The target is a response regulator from Cytophagales, possibly a single domain of it.

Target sequence: MLDKPFKVFLVDDDPFCRQLMEQAIRGLDFQDVHSFDNGAACLDALIDEPDIIFLDQMMGSVSGTDALKAIKRFNPDIYVVLVSGQQQVQVAVDSLKYGAFDYVVKDEQLLDRITAVLTKIGQVQELLASRQKTKSKFLSLFSL

Starting antibody Fv, with heavy (HC) and light (LC) chains each numbered sequentially: VH: EVQLVESGGGLVQPGKSLKLSCEASGFIFSNNEMHWVRQAPGRGLESVAYINRDGSSTKYADAVKGRFTVSRDNAKNLLFLQMNILKSEDTAMYYCARLNILAGYWGQGTMVTVSS VL: DIQMTQSPSSLPASLGDRVTINCQASQDISNHINWYQQKPGKAPKLLIYYSFFLEDGVPSRFSGSGSGRDSSFTISSLESEDIGSYYCQQNKKLLVTFGPGTKLEIK

The two are predicted to dock like this:
Amino acid sequence: MLDKPFKVFLVDDDPFCRQLMEQAIRGLDFQDVHSFDNGAACLDALIDEPDIIFLDQMMGSVSGTDALKAIKRFNPDIYVVLVSGQQQVQVAVDSLKYGAFDYVVKDEQLLDRITAVLTKIGQVQELLASRQKTKSKFLSLFSL
Amino acid sequence: EVQLVESGGGLVQPGKSLKLSCEASGFIFSNNEMHWVRQAPGRGLESVAYINRDGSSTKYADAVKGRFTVSRDNAKNLLFLQMNILKSEDTAMYYCARLNILAGYWGQGTMVTVSS
Amino acid sequence: DIQMTQSPSSLPASLGDRVTINCQASQDISNHINWYQQKPGKAPKLLIYYSFFLEDGVPSRFSGSGSGRDSSFTISSLESEDIGSYYCQQNKKLLVTFGPGTKLEIK
């Protein structure tokens, strides 16, 4: 039985950052990637059952923190990664409080940070798979 | 806790001007779009104005276009509504509100009465 | 602009009744609807957001449902403190618009 491919949502209203992150995620062999330029469109698409959401903190009518809270109420198993151009302790604290998997700063190392976060998610999936004796589809993307 | 406090209402004659203010606290004001909503006595709720996070985009109800101007000062956490050429039909409670698909938080309102 | 209608406009009910208020939009608004309670002389209070999420601190007897053009709001067992006016509000398109309201009265 083949593992289900991971579905990744990417939510950012900056078209440059959105394209850059999508290229990075696809370059790590994630093929099922959907991008959104606002939080409302992301929320309306949750019925498509994403596994991972990269979520910009600064969005139009709905902030990333507000969207995070709603996403986790919808499905607590979704890995939500907040992405922000701000290095503020309170934003990081609030994201952990509301169940974010990780908080990532938009800087010149953004692509390395995305890789690191996806690796952490893979490690968590491996732990869950060993307890349930199921092969993680995520870790098969990185093994030789 | 989200708090929105309106001020600047009062009794004013038709054709005159009035400026409303709203002071916000308990949330990051500069990350949020804001609204002015009014309610005439005994009537329902009517949107008056919208302003996006940085103030670069605004929208107005047809009844107030060209007469009302919404603005914001993100450094001071203030929202404003400049009301010019006031008419008797502008008589209402005016609410400052933080509204989106996940939020609906209102101030207590400030009463504007336009009467000769 | 998206026009919102709301029915009934006035709703006399007895304590313990199940109460339903309906809201209809002039076009598809997905789940982009909020419900408010307004007590006389007070600001509106958020009860339901995104069609079905209950605001923190709101009793579980309140619920919402619906998507697209038709939405509803339900009080499963009416209590005396539920007296007031109820408004639906669309968040799909600017400017946001409200239903005309439903005045809920206890007989």

All structures and binding effects here come from computational prediction, not laboratory measurement.

## Mutant 1

Might changing HC glutamate 33 to asparagine, HC arginine 98 to tyrosine and LC phenylalanine 53 to proline weaken binding?

Result: Yes, much poorer binding is expected, and the parent stays. In the parent, HC Glu33 rests on target Ser61, HC Arg98 forms a salt bridge with target Asp66, and LC Phe53 lies against target Arg73. The mutant cannot be placed reliably. Tyrosine cannot replace that positive charge, and proline may distort its loop.

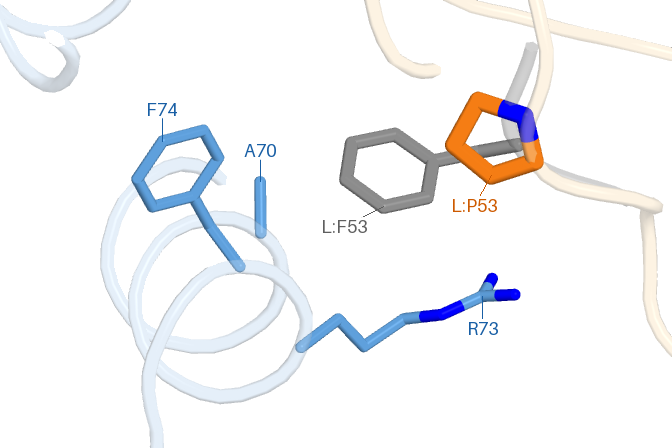
LC phenylalanine 53 to proline, overlaid on the parent's pose, with the old side chain gray, the new orange, and target Ala70, Arg73 and Phe74 blue. Throughout, dashed lines are the polar contacts of just the one model drawn; the text goes by what most predictions agree on, which may be fewer bonds.

## Mutant 2

What follows for target engagement from HC asparagine 100 to lysine, LC tyrosine 49 to phenylalanine and LC tyrosine 50 to phenylalanine?

Result: Probably far weaker engagement, so the parent remains. HC Asn100 normally hydrogen-bonds to the target's Ser61 backbone, LC Tyr49 to target Arg73, and LC Tyr50 to target Leu43 and Asp44. No dependable pose emerges. Lysine may be too long for asparagine's place, but its effect is not isolated.

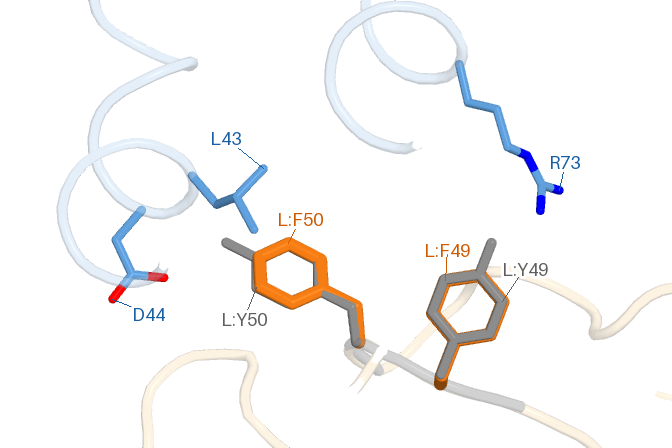
LC tyrosines 49 and 50 to phenylalanine, overlaid on the parent's pose near target Leu43, Asp44 and Arg73.

## Mutant 3

Should HC arginine 53 to tyrosine and HC leucine 102 to phenylalanine go into affinity maturation?

Result: No; they are predicted to undermine binding severely. The parent's HC Arg53 only grazes the target, whereas HC Leu102, in CDR-H3, nestles among target Leu43, Val62, Asp66 and Ala70. The mutant's placement is uncertain, perhaps because a rigid ring crowds that space.

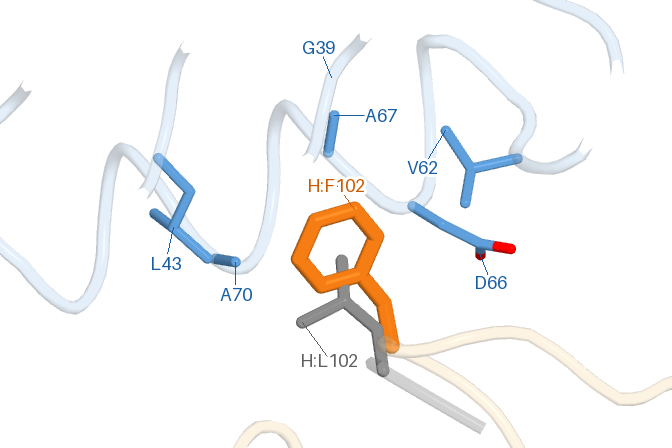
HC leucine 102 to phenylalanine, near target Leu43, Val62, Asp66 and Ala70.

## Mutant 4

Are LC tyrosine 50 to tryptophan and LC phenylalanine 53 to tyrosine tolerated without loss of affinity?

Result: No, predicted affinity falls sharply, and both are dropped. These CDR-L2 positions face target Leu43 and Asp44, and target Arg73, respectively. No convincing complex forms. Both side chains grow, and tryptophan especially may not fit.

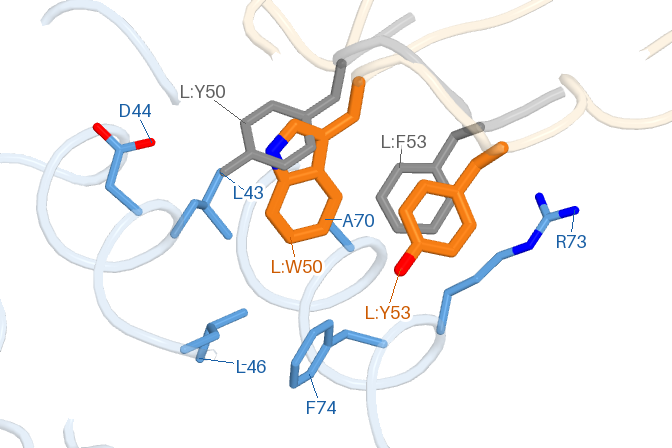
LC tyrosine 50 to tryptophan and phenylalanine 53 to tyrosine, near target Leu43, Asp44, Arg73 and Phe74.

## Mutant 5

Do HC leucine 102 to valine and LC tyrosine 49 to serine tend to improve or spoil binding?

Result: They improve predicted binding, and this mutant becomes the parent. HC Val102 keeps target Asp66 and Ala70 but releases Leu43 and Val62. LC Ser49, a framework residue, gives up tyrosine's hydrogen bond to target Arg73, and the LC Leu54 backbone loses its own. However, HC Asn100 and Tyr105 gain hydrogen bonds to target Asp66 and Lys69, respectively, and LC Phe53 reaches target Ala70. Smaller side chains may let their neighbours settle against this helix.

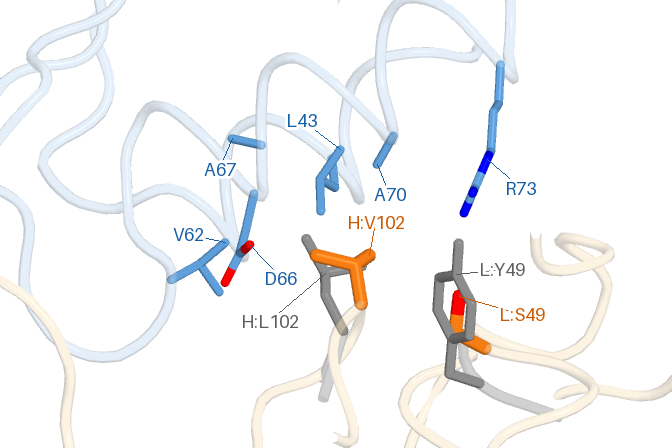
HC leucine 102 to valine and LC tyrosine 49 to serine, near target Asp66, Ala70 and Arg73.

## Mutant 6

Might HC asparagine 31 to tyrosine, HC isoleucine 101 to phenylalanine and LC tyrosine 50 to arginine weaken binding?

Result: Yes, a steep decline is expected, leaving the parent in place. HC Asn31 ordinarily hydrogen-bonds to the target's Gln57 backbone, HC Ile101 fits against target Ala40, Leu43 and Val62, and LC Tyr50 also covers target Leu43. The mutant has no reliable pose. Extra bulk or charge may disturb this hydrophobic patch.

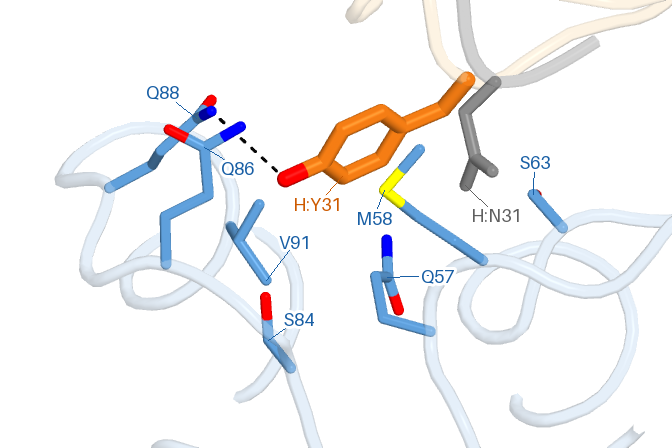
HC asparagine 31 to tyrosine, near target Gln57, Met58 and Gln88.

## Mutant 7

How would HC asparagine 31 to threonine, HC asparagine 32 to serine and LC aspartate 56 to glycine affect engagement?

Result: Engagement is predicted to weaken, so the parent stands. HC Thr31 still touches target Met58 but loses the Gln57 hydrogen bond. HC Ser32 loses an already faint contact, and LC Gly56 cannot keep aspartate's salt bridge with target Arg73. Shedding polar contacts without replacement plausibly explains the decline.

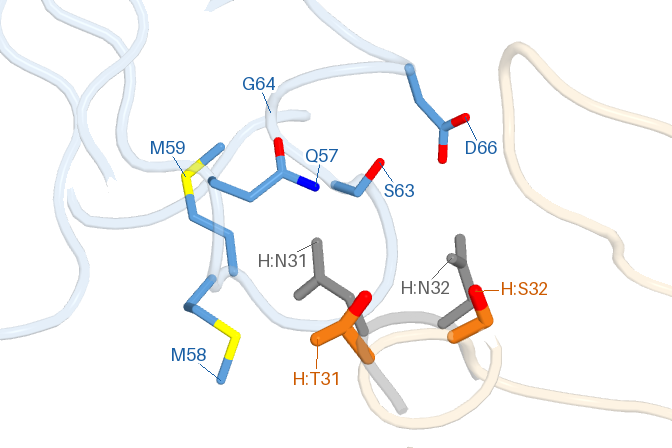
HC asparagine 31 to threonine and asparagine 32 to serine, near target Gln57, Met58, Ser63 and Asp66.

## Mutant 8

Should HC asparagine 31 to threonine and HC isoleucine 101 to tryptophan be carried forward?

Result: No; they appear to damage modelled binding badly. The parent's contacts with target Gln57 and Met58, and with target Ala40, Leu43 and Val62, give way to an uncertain pose. HC Thr31 still allowed a pose in mutant 7, so oversized tryptophan is the likelier culprit.

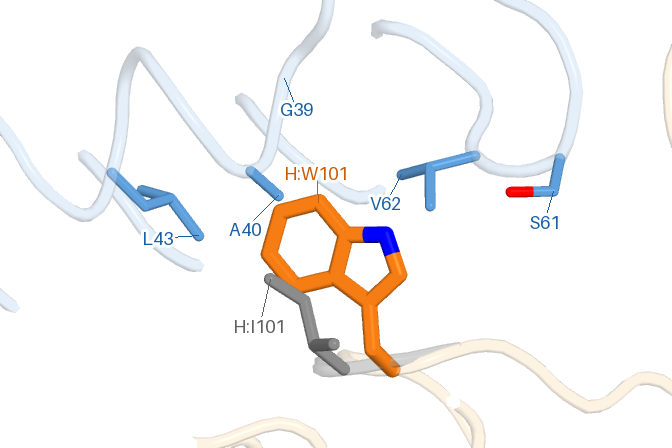
HC isoleucine 101 to tryptophan, near target Ala40, Leu43 and Val62.

## Mutant 9

Is affinity preserved with HC glutamate 33 to lysine, LC serine 30 to alanine and LC tyrosine 50 to histidine?

Result: No, a large loss is predicted, and the parent is kept. HC Lys33 trades packing on target Gly60 and Ser61 for a hydrogen bond to the Ser61 backbone. LC Ala30 no longer brushes target Asp44. LC His50 retains target Leu43 and Asp44 but loses the bonds to their backbone. HC Arg53 also loses its salt bridge with target Asp13, possibly unsettled by the charge reversal.

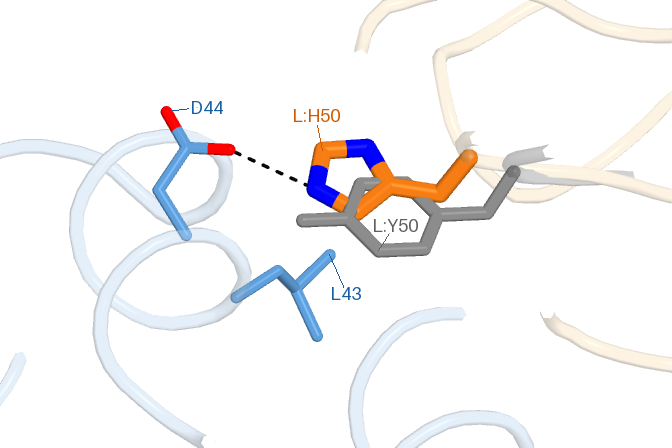
LC tyrosine 50 to histidine, beside target Leu43 and Asp44.

## Mutant 10

Would HC asparagine 100 to histidine, LC glutamate 55 to tryptophan and LC aspartate 56 to glutamate help or spoil binding?

Result: They spoil predicted binding considerably and are discarded. In the parent, HC Asn100 hydrogen-bonds to target Ser61 and Asp66, and both LC acids pair with target Arg73. No trustworthy pose remains. Histidine may not reproduce asparagine's geometry, and tryptophan removes a complementary charge.

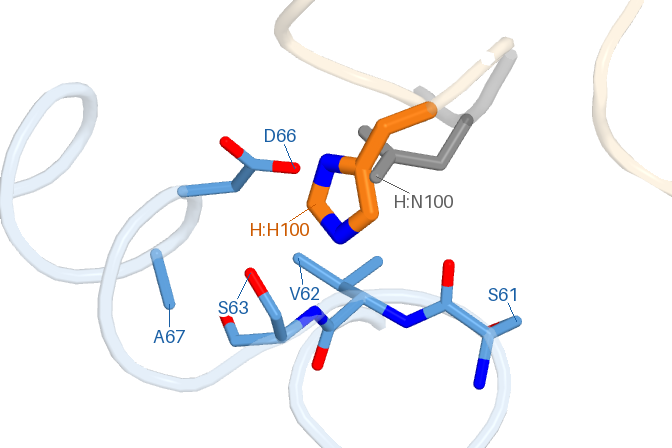
HC asparagine 100 to histidine, overlaid on the parent's pose near target Ser61, Val62 and Asp66.

## Mutant 11

Might HC arginine 53 to valine and HC isoleucine 101 to threonine weaken binding?

Result: No; predicted binding is similar, and the parent continues. HC Val53 loses arginine's contacts with target Asp13, Met58 and Met59. HC Thr101 only skims the hydrophobic patch, while LC His32 gains target Ala40. The contacts do not explain why these losses cost so little.

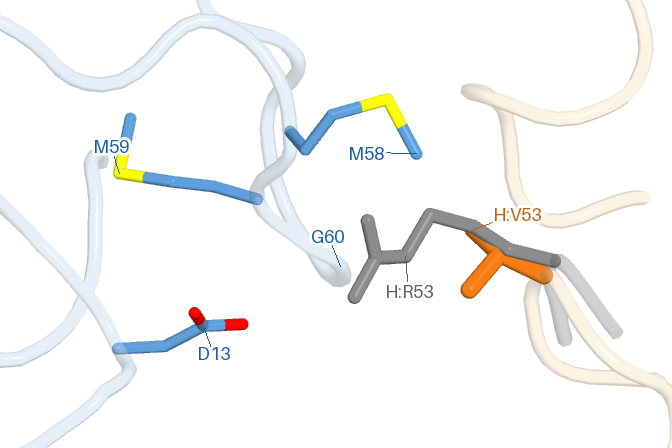
HC arginine 53 to valine, near target Asp13, Met58, Met59 and Gly60.

## Mutant 12

What happens to engagement with LC tyrosine 50 to phenylalanine, LC phenylalanine 53 to leucine and LC aspartate 56 to tyrosine?

Result: Stronger engagement is predicted, making this the new parent. LC Phe50 keeps target Leu43 without tyrosine's hydrogen bonds. LC Leu53 adds target Arg73 to its contacts with Ala70 and Phe74. LC Tyr56 exchanges a salt bridge for packing along target Lys69 and Arg73, whose long side chains offer nonpolar surface. LC Ser49 now hydrogen-bonds to target Arg73, and LC Phe52 meets target Phe74. Broader packing may outweigh the lost polar bonds.

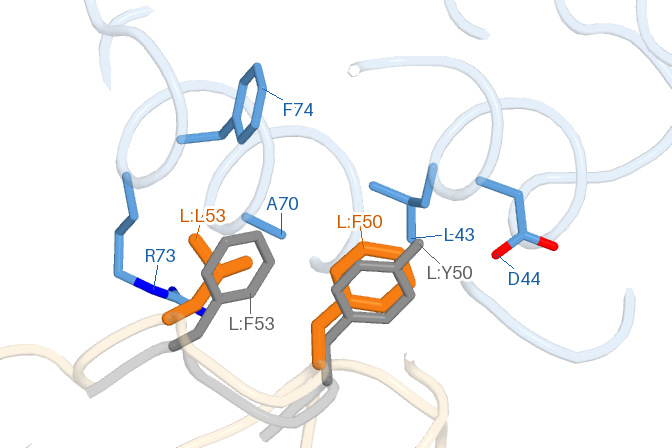
LC tyrosine 50 to phenylalanine and phenylalanine 53 to leucine, near target Leu43, Ala70, Arg73 and Phe74.

## Mutant 13

Should HC isoleucine 101 to phenylalanine, LC phenylalanine 50 to arginine and LC glutamate 55 to arginine be adopted?

Result: No; computed binding is far worse. HC Ile101 and LC Phe50 both cover target Leu43 in the parent, and LC Glu55 pairs with target Arg73. The mutant finds no credible pose. It repeats two substitutions from mutant 6 and adds likely repulsion from target Arg73.

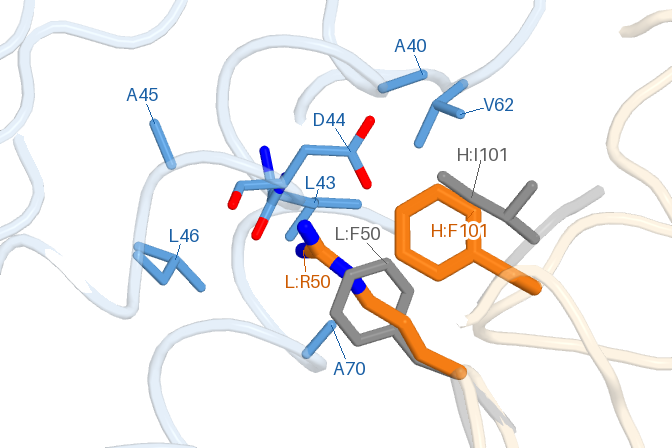
HC isoleucine 101 to phenylalanine and LC phenylalanine 50 to arginine, overlaid on the parent's pose near target Ala40, Leu43, Asp44 and Val62.

## Mutant 14

Are HC tyrosine 105 to phenylalanine and LC leucine 53 to isoleucine tolerated without loss of affinity?

Result: No, predicted affinity drops, and the parent holds. HC Phe105 lacks the hydroxyl that bonded to target Lys69, while LC Ile53 keeps leucine's partners. Hydrogen bonds to target Gln57 and Arg73 also disappear, though contacts with target Asp44 grow. No single change clearly explains the decline.

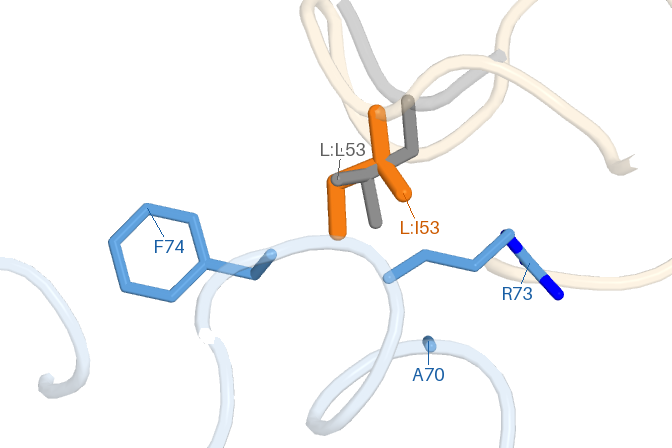
LC leucine 53 to isoleucine, beside target Ala70, Arg73 and Phe74.

## Mutant 15

Do HC asparagine 31 to aspartate, HC valine 102 to alanine and LC serine 49 to methionine improve or spoil binding?

Result: They improve modelled binding, and the mutant takes over as parent. HC Asp31 still hydrogen-bonds to target Gln57 but leaves Met58. HC Ala102 releases target Leu43 and Ala70, keeps Asp66, and bonds to Lys69 through its backbone, while HC Tyr105 loses its bond there. LC Met49 replaces a hydrogen bond to target Arg73 with packing across Lys69, Ala70 and Arg73. LC Glu55 shifts from target Arg73 to Lys69. Flexible methionine may fill room that alanine frees.

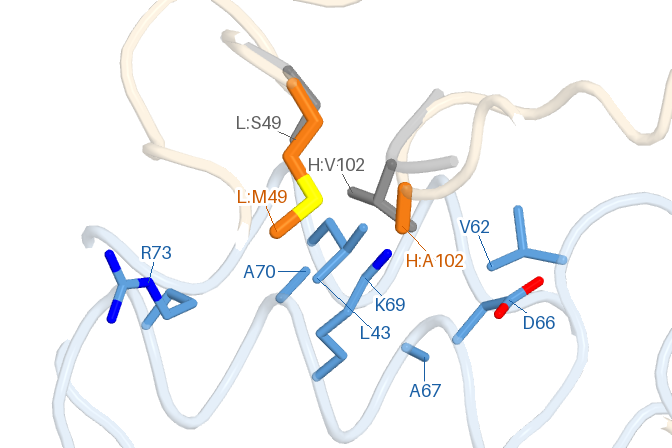
HC valine 102 to alanine and LC serine 49 to methionine, near target Asp66, Lys69, Ala70 and Arg73.

## Mutant 16

Might HC phenylalanine 27 to serine, LC methionine 49 to glutamate and LC phenylalanine 50 to tryptophan weaken binding?

Result: Yes, much weaker binding is expected, so the parent is retained. Its HC Phe27 scarcely reaches target Gln90, whereas LC Met49 and Phe50 cover target Ala70 and Leu43. The mutant's pose is unresolved. Glutamate may bury a charge, and tryptophan may crowd the site, as suspected in mutant 4.

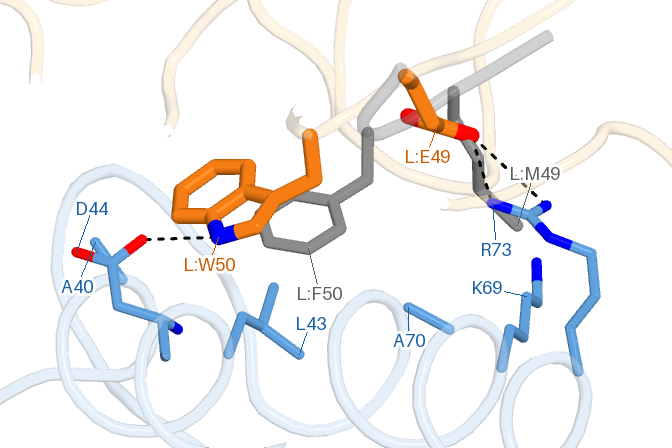
LC methionine 49 to glutamate and phenylalanine 50 to tryptophan, near target Leu43, Lys69, Ala70 and Arg73.

## What the predictions favor

Mutant 15 is the best design, with a confidently modelled interface and far better predicted binding than the start. It carries HC Asp31 and Ala102 and LC Met49, Phe50, Leu53 and Tyr56.

Final sequence: VH: EVQLVESGGGLVQPGKSLKLSCEASGFIFSDNEMHWVRQAPGRGLESVAYINRDGSSTKYADAVKGRFTVSRDNAKNLLFLQMNILKSEDTAMYYCARLNIAAGYWGQGTMVTVSS VL: DIQMTQSPSSLPASLGDRVTINCQASQDISNHINWYQQKPGKAPKLLIMFSFLLEYGVPSRFSGSGSGRDSSFTISSLESEDIGSYYCQQNKKLLVTFGPGTKLEIK

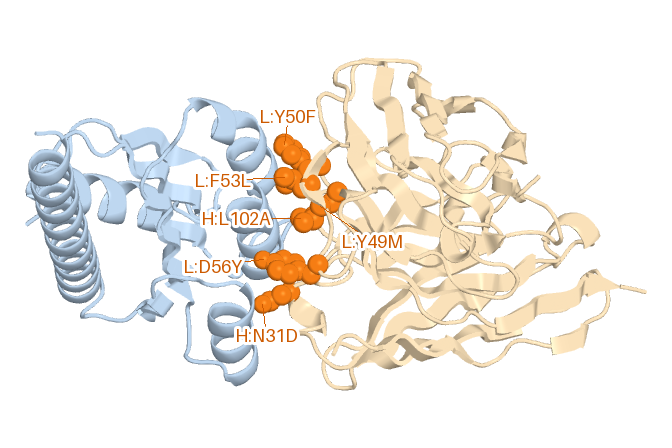
The final complex, with the target pale blue, the binder pale orange and side chains that differ from the start as orange spheres.

Because substitutions always came in groups, individual preferences are inferences. The predictions favor covering the target's Ala40, Leu43 and Val62 patch with moderately sized side chains: isoleucine at HC 101 and phenylalanine or tyrosine at LC 50. Along the target helix spanning Asp66 to Phe74, they favor a small residue at HC 102 and broad packing from LC Met49, Leu53 and Tyr56.

The best model also keeps polar anchors: HC Arg98 to target Asp66, HC Asn100 to target Ser61 and Asp66, HC Asp31 to target Gln57, LC His32 to target Asp44, and LC Glu55 to target Lys69. The HC Arg53 salt bridge with target Asp13 seems more dispensable.

The predictions argue against aromatic rings at HC 101 or 102, against tryptophan, arginine or histidine at LC 50, and against replacing HC Glu33, Arg98 or Asn100 or LC Glu55. Every mutant with one of these changes is computed to bind far worse.